Shaping a minibinder against a Streptomyces ABM domain-containing protein

The target was an ABM domain-containing protein from Streptomyces.

Target sequence: MPFTEVVTFRLREGVRTEDFLAAAFRMDREFQPTQPGYLPGSRRTLRSPDGTWMISVDWETVQDSENSQAAFADAGEITEAYLGAMDPDSARIETWELFIPPAQ

Starting binder sequence: MTEEEREVAALVVALGKARFDHVAGLYGHALSSGEATPEEVESLRRRLASARADLELYTRRAQQ

Co-folded model of the target and the binder:
């Protein structure tokens, strides 16, 4: 059963938007496609008007998303700039059951 | 451990706690609502145990 993983956070003070986006898009290219169960093309980087950021990723199963979180913890340089940009006290993670319309 | 490595380790702990809190909330709701099947409750229990184990591991790494 597919799920959407949603991470919300604020950036650390002094982090420039373009530097964060470069790190986030490096994740899109170099980390995300290697993760088993990732639904290709589903990673989105979003910002609300109040400055809160959201990363949304779709997975084949909730276990796939949780396995990826463990792999992310060990990923080193690829993830370092992305992780270092977040205010850790602001981070929230949710998983939502994803319902996909039938193909026509 | 470098200062950058320490900062990353702290973020990993914070994200691990965010996952643990989320799954704990789901599990608590499943227990209290009566709407979850025994299979759903057991699945959430396993996810919570895994989230707890990961958080403990990340916390130990961050203290090294």
């Amino acid at each position: 059963m597919p799920f959407t993983e949603v991470v919300t956070f604020r950036l650390r003070e002094g982090v420039r938007t373009e530097d964060f986006l470069a790190a986030a898009f490096r994740m899109d290219r170099e980390f995300q496609p290697t993760q088993p169960g990732y639904l290709p093309g589903s990673r989105r980087t979003l910002r609300s008007p109040d400055g809160t950021w959201m990363i949304s990723v779709d997975w084949e199963t909730v276990q796939d998303s949780e396995n990826s979180q463990a792999a992310f913890a060990d990923a080193g340089e690829i993830t370092e700039a992305y992780l270092g940009a977040m205010d850790p006290d602001s981070a929230r993670i949710e998983t939502w059951e994803l319902f996909i319309p039938p193909a026509q | 451990m470098t200062e950058e490595e320490r900062e990353v380790a702290a973020l990993v702990v914070a994200l691990g706690k965010a996952r643990f809190d989320h799954v704990a909330g789901l599990y608590g709701h499943a227990l209290s609502s009566g709407e979850a099947t025994p299979e759903e409750v057991e699945s959430l229990r396993r996810r919570l145990a895994s989230a707890r184990a990961d958080l403990e591991l990340y916390t130990r790494r961050a203290q090294q």

All structures and binding outcomes described here were predicted by computation, and none was measured in a laboratory.

In the first round, once A14V/R47K was introduced, the predicted interaction between binder and target weakened greatly. On the binder's first helix, Ala14 had rested against the target's Pro88. On its second, Arg47 had lain against the target's Val62, formed a salt bridge with Glu66 and hydrogen bonded to Thr95. The variant could not be placed reliably. Valine may have crowded the proline, or lysine may have kept arginine's charge without matching its hydrogen bonding. The starting binder remained the best design so far.

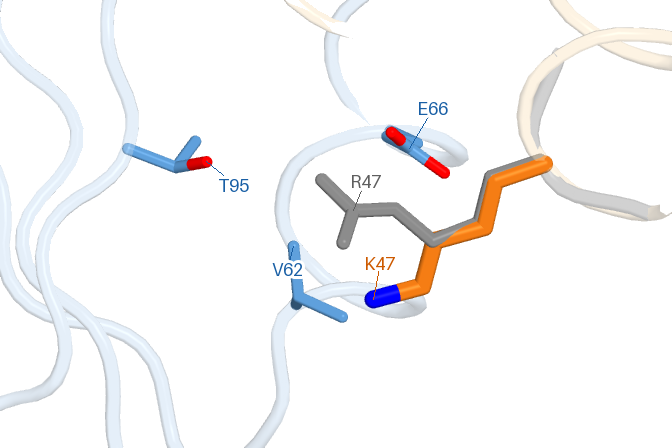
R47K laid onto the earlier pose near the target's Val62, Glu66 and Thr95, with the old side chain gray, the new one orange and target residues blue. These views use one predicted model apiece and draw its polar contacts as dashes; the discussion ignores those that don't recur across predictions.

Carrying R19E, the binder was predicted to be much weaker than the best design so far. Its Arg19 had lain against the target's Glu66 and hydrogen bonded to Gln69. The substitution put a negative charge beside an acidic residue and removed a hydrogen bond donor, which probably explains why no dependable binding mode emerged. Arginine was retained.

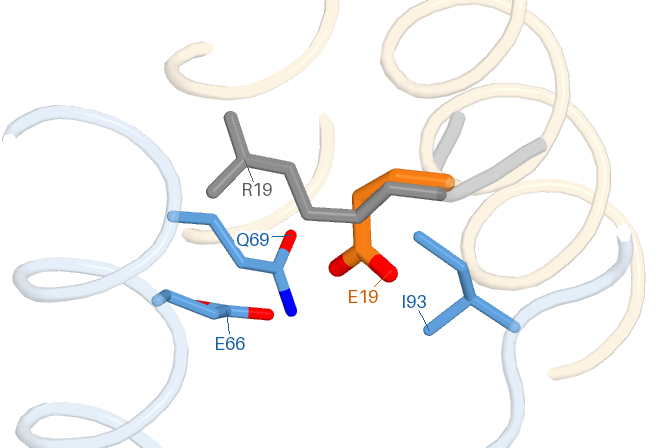
R19E laid onto the earlier pose near the target's Glu66, Gln69 and Ile93.

Computationally, the binder carrying E7D/R47D bound unfavorably compared with the best design so far. The binder's Glu7 had only grazed the target's Arg12, whereas Arg47 had been paired with the target's Glu66. Aspartate at position 47 could have turned that attraction into repulsion, though the pose was uncertain and the two changes could not be separated. Neither was kept.

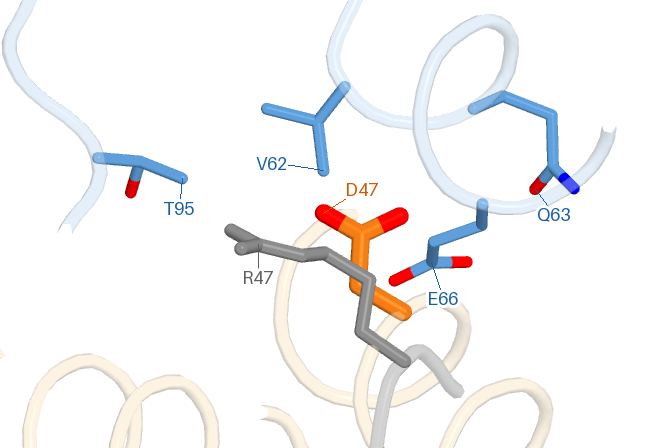
R47D with the target's Val62, Gln63, Glu66 and Thr95.

Once V8N/H22F was introduced, the binder was predicted to become neither tighter nor weaker, although it docked differently. Its Val8 had touched the target's Glu80, while His22 had lain on Ile93 and Glu94 and hydrogen bonded to Thr95, including its backbone. Now Asn8 met the target's Ile93 and hydrogen bonded to its backbone, and Phe22 lay against Gly76, Glu77 and Glu80. The similar outcome thus described another arrangement and did not show that histidine was dispensable in the original one. The starting binder stayed in place.

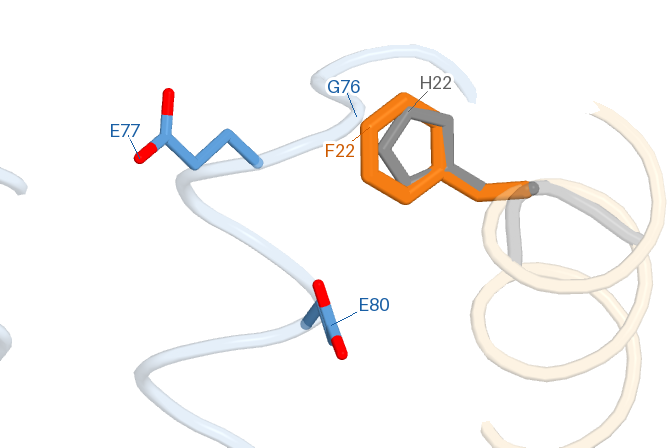
H22F near the target's Gly76, Glu77 and Glu80, with the old binder laid onto the new pose.

Computational assessment of A14I/L15S placed it far below the best design so far. The binder's Ala14 had sat against the target's Pro88, and Leu15 against Ile93. The pair added branched bulk at one site and replaced a hydrophobic side chain with a small polar one at the next. Either could have spoiled the fit, and no convincing complex was found. Both were dropped.

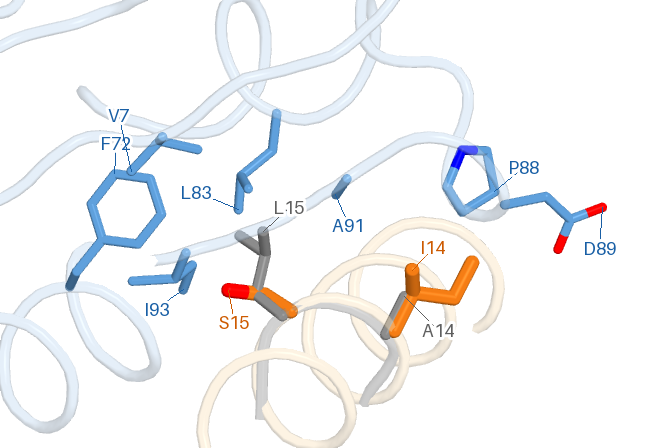
A14I/L15S laid onto the earlier pose near the target's Phe72, Leu83, Pro88 and Ile93.

Once A18V/Y58D was introduced, the modelled interaction weakened sharply. The binder's Ala18 had fitted against Arg92 and Ile93 on a target strand, and Tyr58 had covered Ala73 on a target helix. Valine needs more room than alanine, and aspartate cannot supply an aromatic face. With the variant's position unresolved, both explanations remained open, and the pair was discarded.

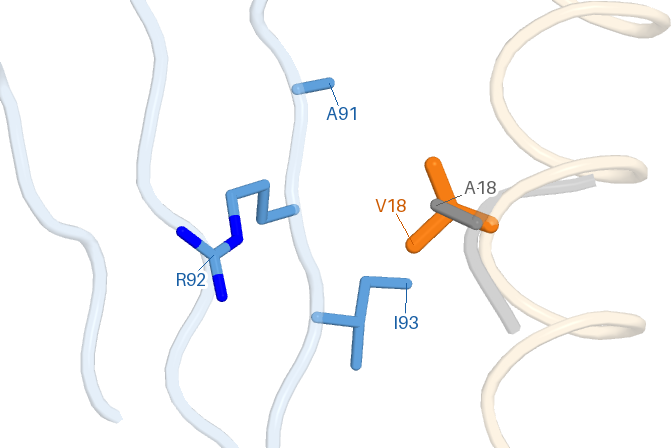
A18V with the target's Ala91, Arg92 and Ile93.

Carrying V23A/Y58D, the binder was expected to be weaker than the best design so far, and it was not kept. Its Val23 had made only glancing contact with the target's Glu66, so the loss of Tyr58 from the target's Ala73 seemed the likelier cause. The pose was again unreliable. The decline was smaller than when Y58D accompanied A18V, suggesting that the valine had carried a cost of its own.

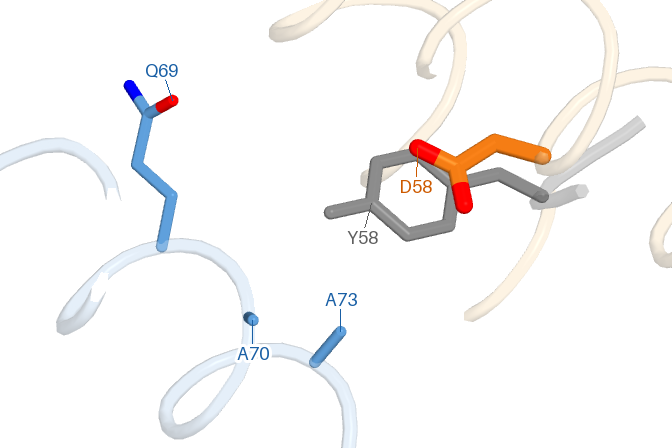
Y58D with the target's Gln69, Ala70 and Ala73.

Computationally, the binder carrying A18Y bound very unfavorably compared with the best design so far. Alanine's methyl group had met the target's Arg92 and Ile93, but with tyrosine there the binder had no well-defined placement. This single substitution, together with the preceding valine variant, suggested that the helix passed too close to the strand to admit a larger side chain. Ala18 stayed.

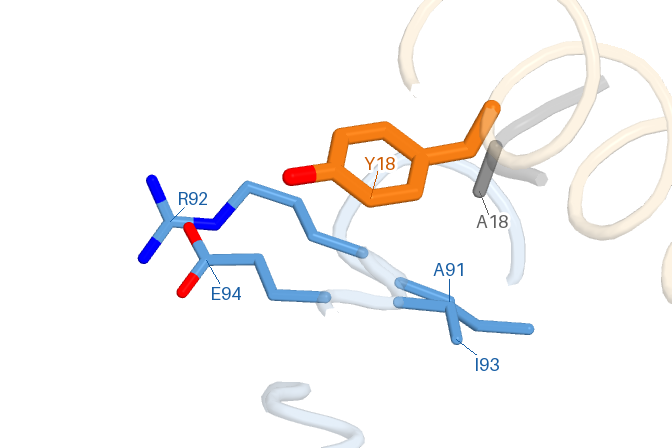
A18Y with the target's Ala91, Arg92, Ile93 and Glu94.

Once L11W/H22Y was introduced, the binder was predicted to become weaker. Its Leu11 had lain against the target's Leu83, Met86 and Pro88, and His22 had hydrogen bonded to Thr95. Tryptophan may have been too bulky for the first site, and tyrosine may have been unable to reproduce histidine's bonding geometry at the second. No trustworthy pose was available to decide, and both were set aside.

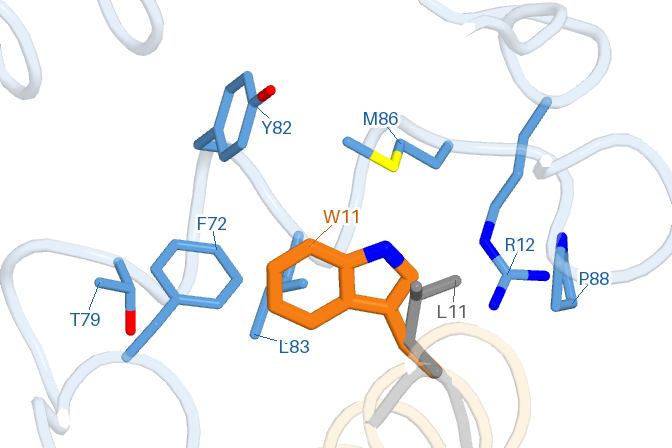
L11W laid onto the earlier pose near the target's Phe72, Leu83, Met86 and Pro88.

Computational assessment of L11R/R47Y put it far beneath the best design so far. A long, charged side chain replaced the binder's Leu11 at the nonpolar patch around the target's Leu83, while tyrosine removed the charge that had paired with the target's Glu66. Both were plausible liabilities, but the complex was too uncertain to distinguish them. The starting binder still stood.

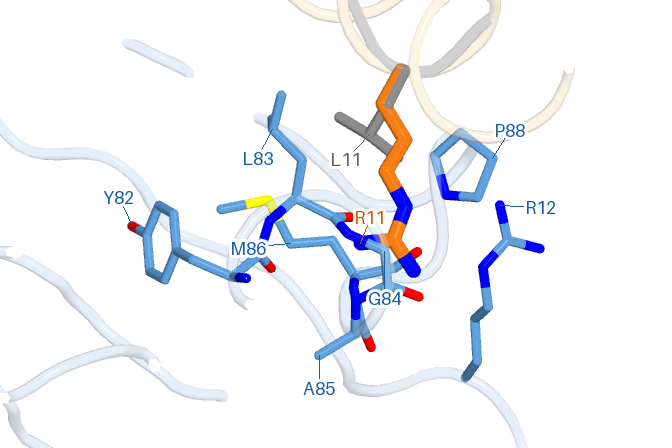
L11R laid onto the earlier pose near the target's Arg12, Leu83, Met86 and Pro88.

Once D54K was introduced, the predicted interaction strengthened greatly. Asp54, on the binder's second helix, had scarcely reached the target's Ala70, whereas Lys54 hydrogen bonded to the backbone of the target's Glu66. Elsewhere, the binder's Glu7 gained a salt bridge with the target's Arg12, and Arg19 gained one with Glu5 along with packing against Ile93. Exchanging a negative charge for a long, positive side chain near an acidic surface probably helped the whole binder seat itself. This became the best design so far.

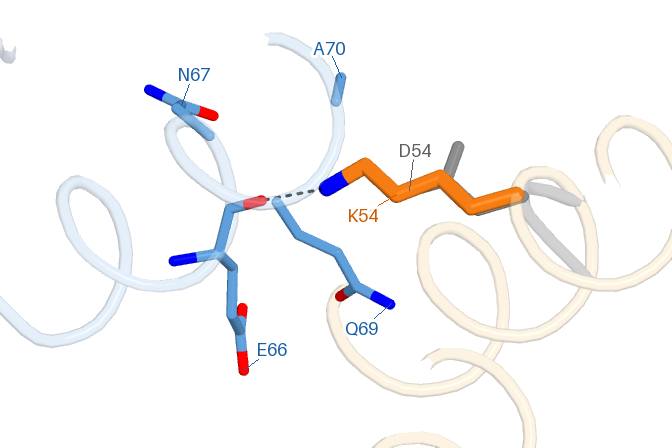
D54K with the target's Glu66, Asn67, Gln69 and Ala70.

Carrying E4R/V8I, the binder was predicted to be stronger than the best design so far. Its Glu4 had placed a like charge beside the target's Glu80, and Arg4 instead hydrogen bonded to that residue's backbone. Ile8 kept valine's contact with the target's Glu80 and also reached Leu83. Relief of repulsion and fuller hydrophobic packing could both have contributed. The binder's Lys54 lost its backbone hydrogen bond and lay against the target's Gln69, so that bond was apparently not essential. Both substitutions were carried forward alongside D54K.

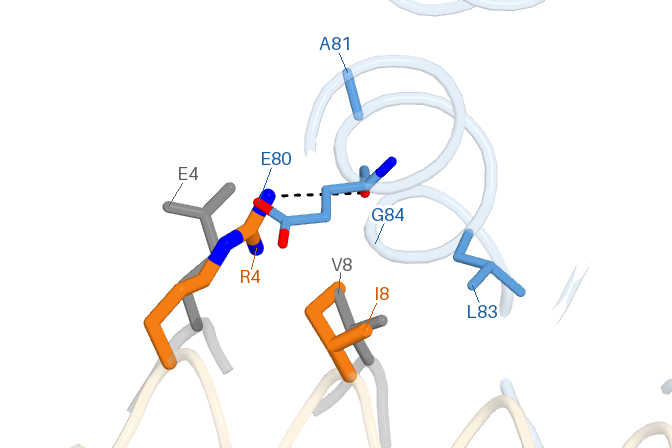
E4R/V8I with the target's Glu80, Ala81, Leu83 and Gly84.

Computationally, the binder carrying E3R bound comparably to the best design so far. Neither glutamate nor arginine at binder position 3 made a persistent contact with the target. Extra positive charge evidently offered little where it had no partner, and the substitution was not adopted.

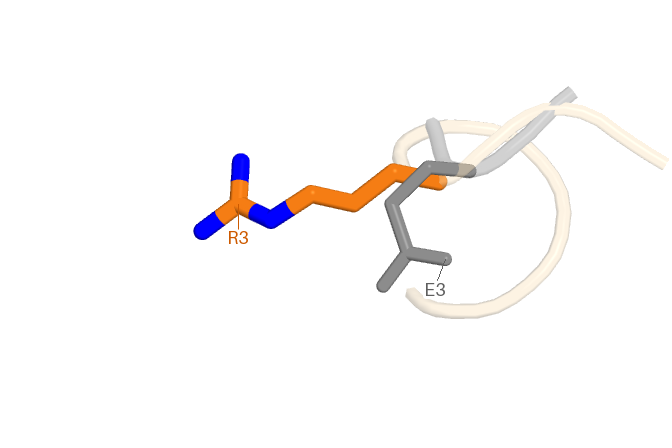
E3R, with no target residue close enough to be drawn.

Once I8V/V12E was introduced, the binder was predicted to become much weaker. Returning to valine at position 8 gave up the contact with the target's Leu83, and Glu12 only brushed the target's Ala73, against which Val12 had packed. The binder's Leu15 also lost its contacts with the target's Phe72 and Met86. A smaller side chain and a new charge together appeared to loosen the hydrophobic center of the interface. Ile8 and Val12 were retained.

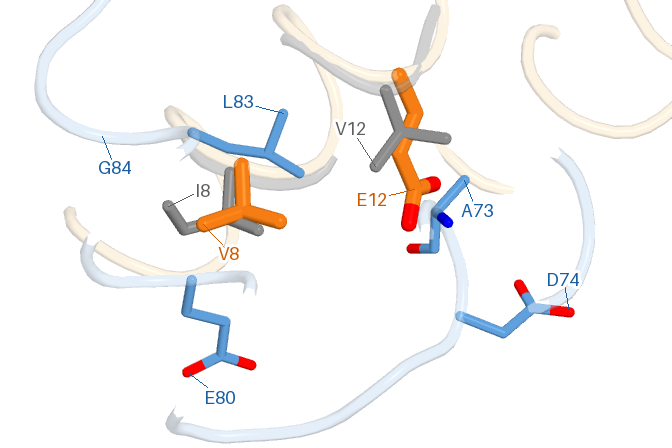
I8V/V12E with the target's Ala73, Asp74, Glu80 and Leu83.

Computational assessment of L15F placed it below the best design so far. The binder's Leu15 by then lay against the target's Phe72, Leu83 and Met86. Phenylalanine kept those partners and extended to the target's Val7, Ala91 and Ile93, while the binder's Leu11 lost touch with Gly84. The broader contact did not explain the decline, though the rigid ring may have strained the fit. Leucine stayed.

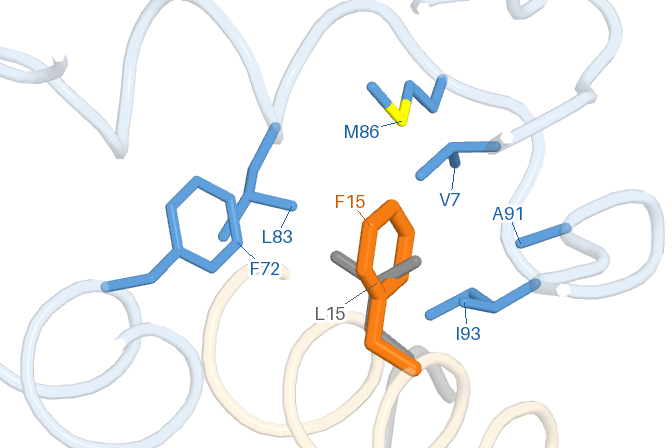
L15F with the target's Val7, Phe72, Leu83, Met86, Ala91 and Ile93.

Once L26Q/Y58A was introduced, the modelled interaction weakened. The binder's Leu26 had had no steady partner, and glutamine there only skimmed the target's Thr95. Tyr58 had covered the target's Gln69 and Ala73, but alanine kept hold of neither, and the binder's Lys54 also left Gln69. Loss of the ring's broad surface was the likelier cause, and the pair was rejected.

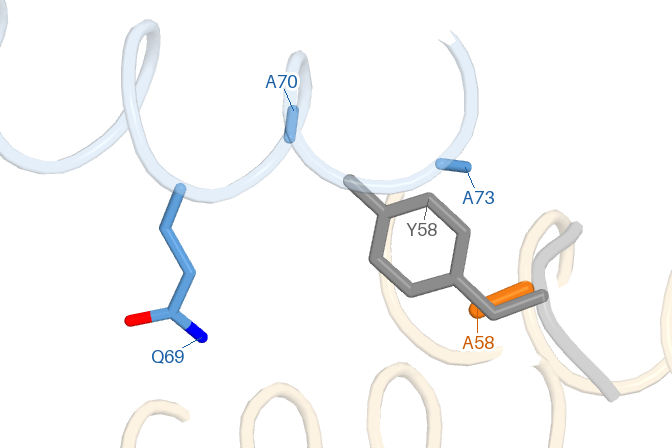
Y58A with the target's Gln69, Ala70 and Ala73.

Carrying L11E/Y58F, the binder was expected to be weaker than the best design so far. Phe58 preserved tyrosine's packing on the target's Gln69 and Ala73. Glu11 kept leucine's contacts with the target's Leu83 and Pro88, lost Met86, and formed a salt bridge with Arg12 and a hydrogen bond to the Gly84 backbone. Those bonds may not have repaid the cost of drawing a charge out of water onto a nonpolar patch, although the missing tyrosine hydroxyl could also have mattered. Neither change was kept.

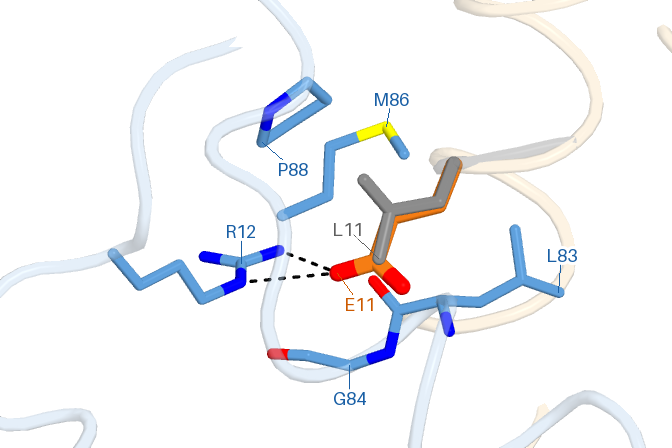
L11E with the target's Arg12, Leu83, Gly84, Met86 and Pro88.

Computationally, the binder carrying L11G/L57K bound favorably compared with the best design so far. Gly11 gave up most of leucine's packing and only grazed the target's Leu83 and Met86. Lys57 came just within reach of the target's Asp74, where Leu57 had had no lasting contact. Meanwhile, the binder's Glu7, Ala10 and Val12 gained packing against the target's Arg12, Pro88 and Leu83, respectively, although Lys54 and Tyr58 lost theirs against Gln69. Removing a side chain may have let the first helix settle closer, and lysine may have added attraction, but neither change was tested alone. Both were carried forward.

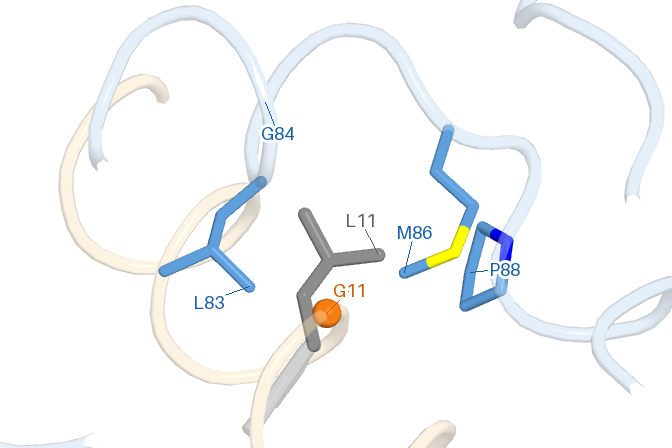
L11G with the target's Leu83, Gly84, Met86 and Pro88.

Once V12E/Y58N was introduced, the binder was predicted to become weaker. Glu12 still lay against the target's Ala73 and Leu83, but brought a charge to those nonpolar neighbors, and Asn58 made only faint contact with Gln69 and Ala73 in place of tyrosine's packing on Ala73. The binder's Leu15 lost a backbone hydrogen bond with the target's Gln69, and Arg19 lost its hydrogen bond to Ser65 and its packing on Glu66. Either substitution could have unsettled these contacts, and both were dropped.

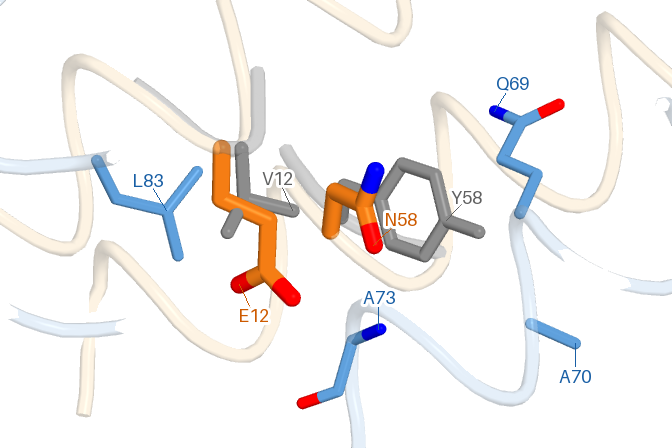
V12E/Y58N with the target's Gln69, Ala70, Ala73 and Leu83.

The best design overall was therefore the one carrying E4R/V8I/L11G/D54K/L57K. It was predicted to bind far better than the starting binder, with a confidently modelled interface.

Final binder sequence: MTEREREIAAGVVALGKARFDHVAGLYGHALSSGEATPEEVESLRRRLASARAKLEKYTRRAQQ

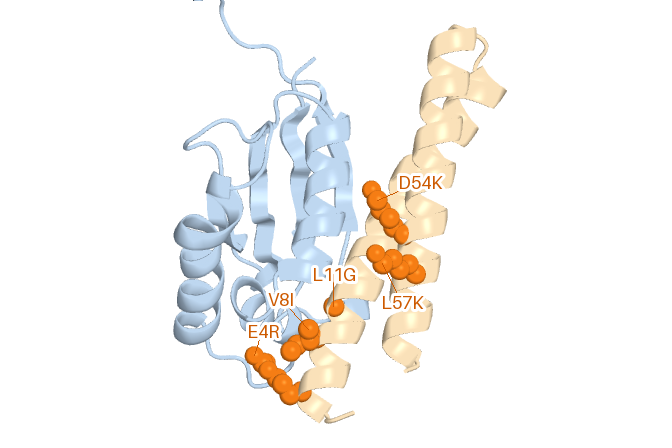
The whole final complex, with the target pale blue, the binder pale orange and the side chains that differ from the start shown as orange spheres.

For this target, the predictions favored a first helix with a closely fitted nonpolar face. The binder's Ile8, Val12 and Leu15 together covered the target's Phe72, Ala73, Leu83 and Met86, while Ala10 and Ala14 met Pro88, and Ala18 met Arg92 and Ile93. Position 11 did best as glycine, though only in company with Lys57. On the second helix, the predictions favored keeping Tyr58 over the target's Ala73.

Around that face, they favored basic and hydrogen bonding side chains with specific partners. The binder's Arg19 paired with the target's Glu5 and hydrogen bonded to Ser65 and Gln69, His22 bonded to Thr95, Arg47 paired with Glu66, and Arg61 paired with Asp74. Lys54, which again reached the Glu66 backbone in the final model, gave the clearest predicted gain from a single substitution.

The predictions disfavored acidic residues at binder positions 19 and 54, a bulky side chain at 18 and phenylalanine at 15. Less certainly, because the changes came in pairs, they argued against acid at position 4, larger or charged residues at 11, charge at 12, branching at 14, and giving up Arg47 or the ring at 58. Throughout, they favored a snug fit and well-placed charge over simply adding contact.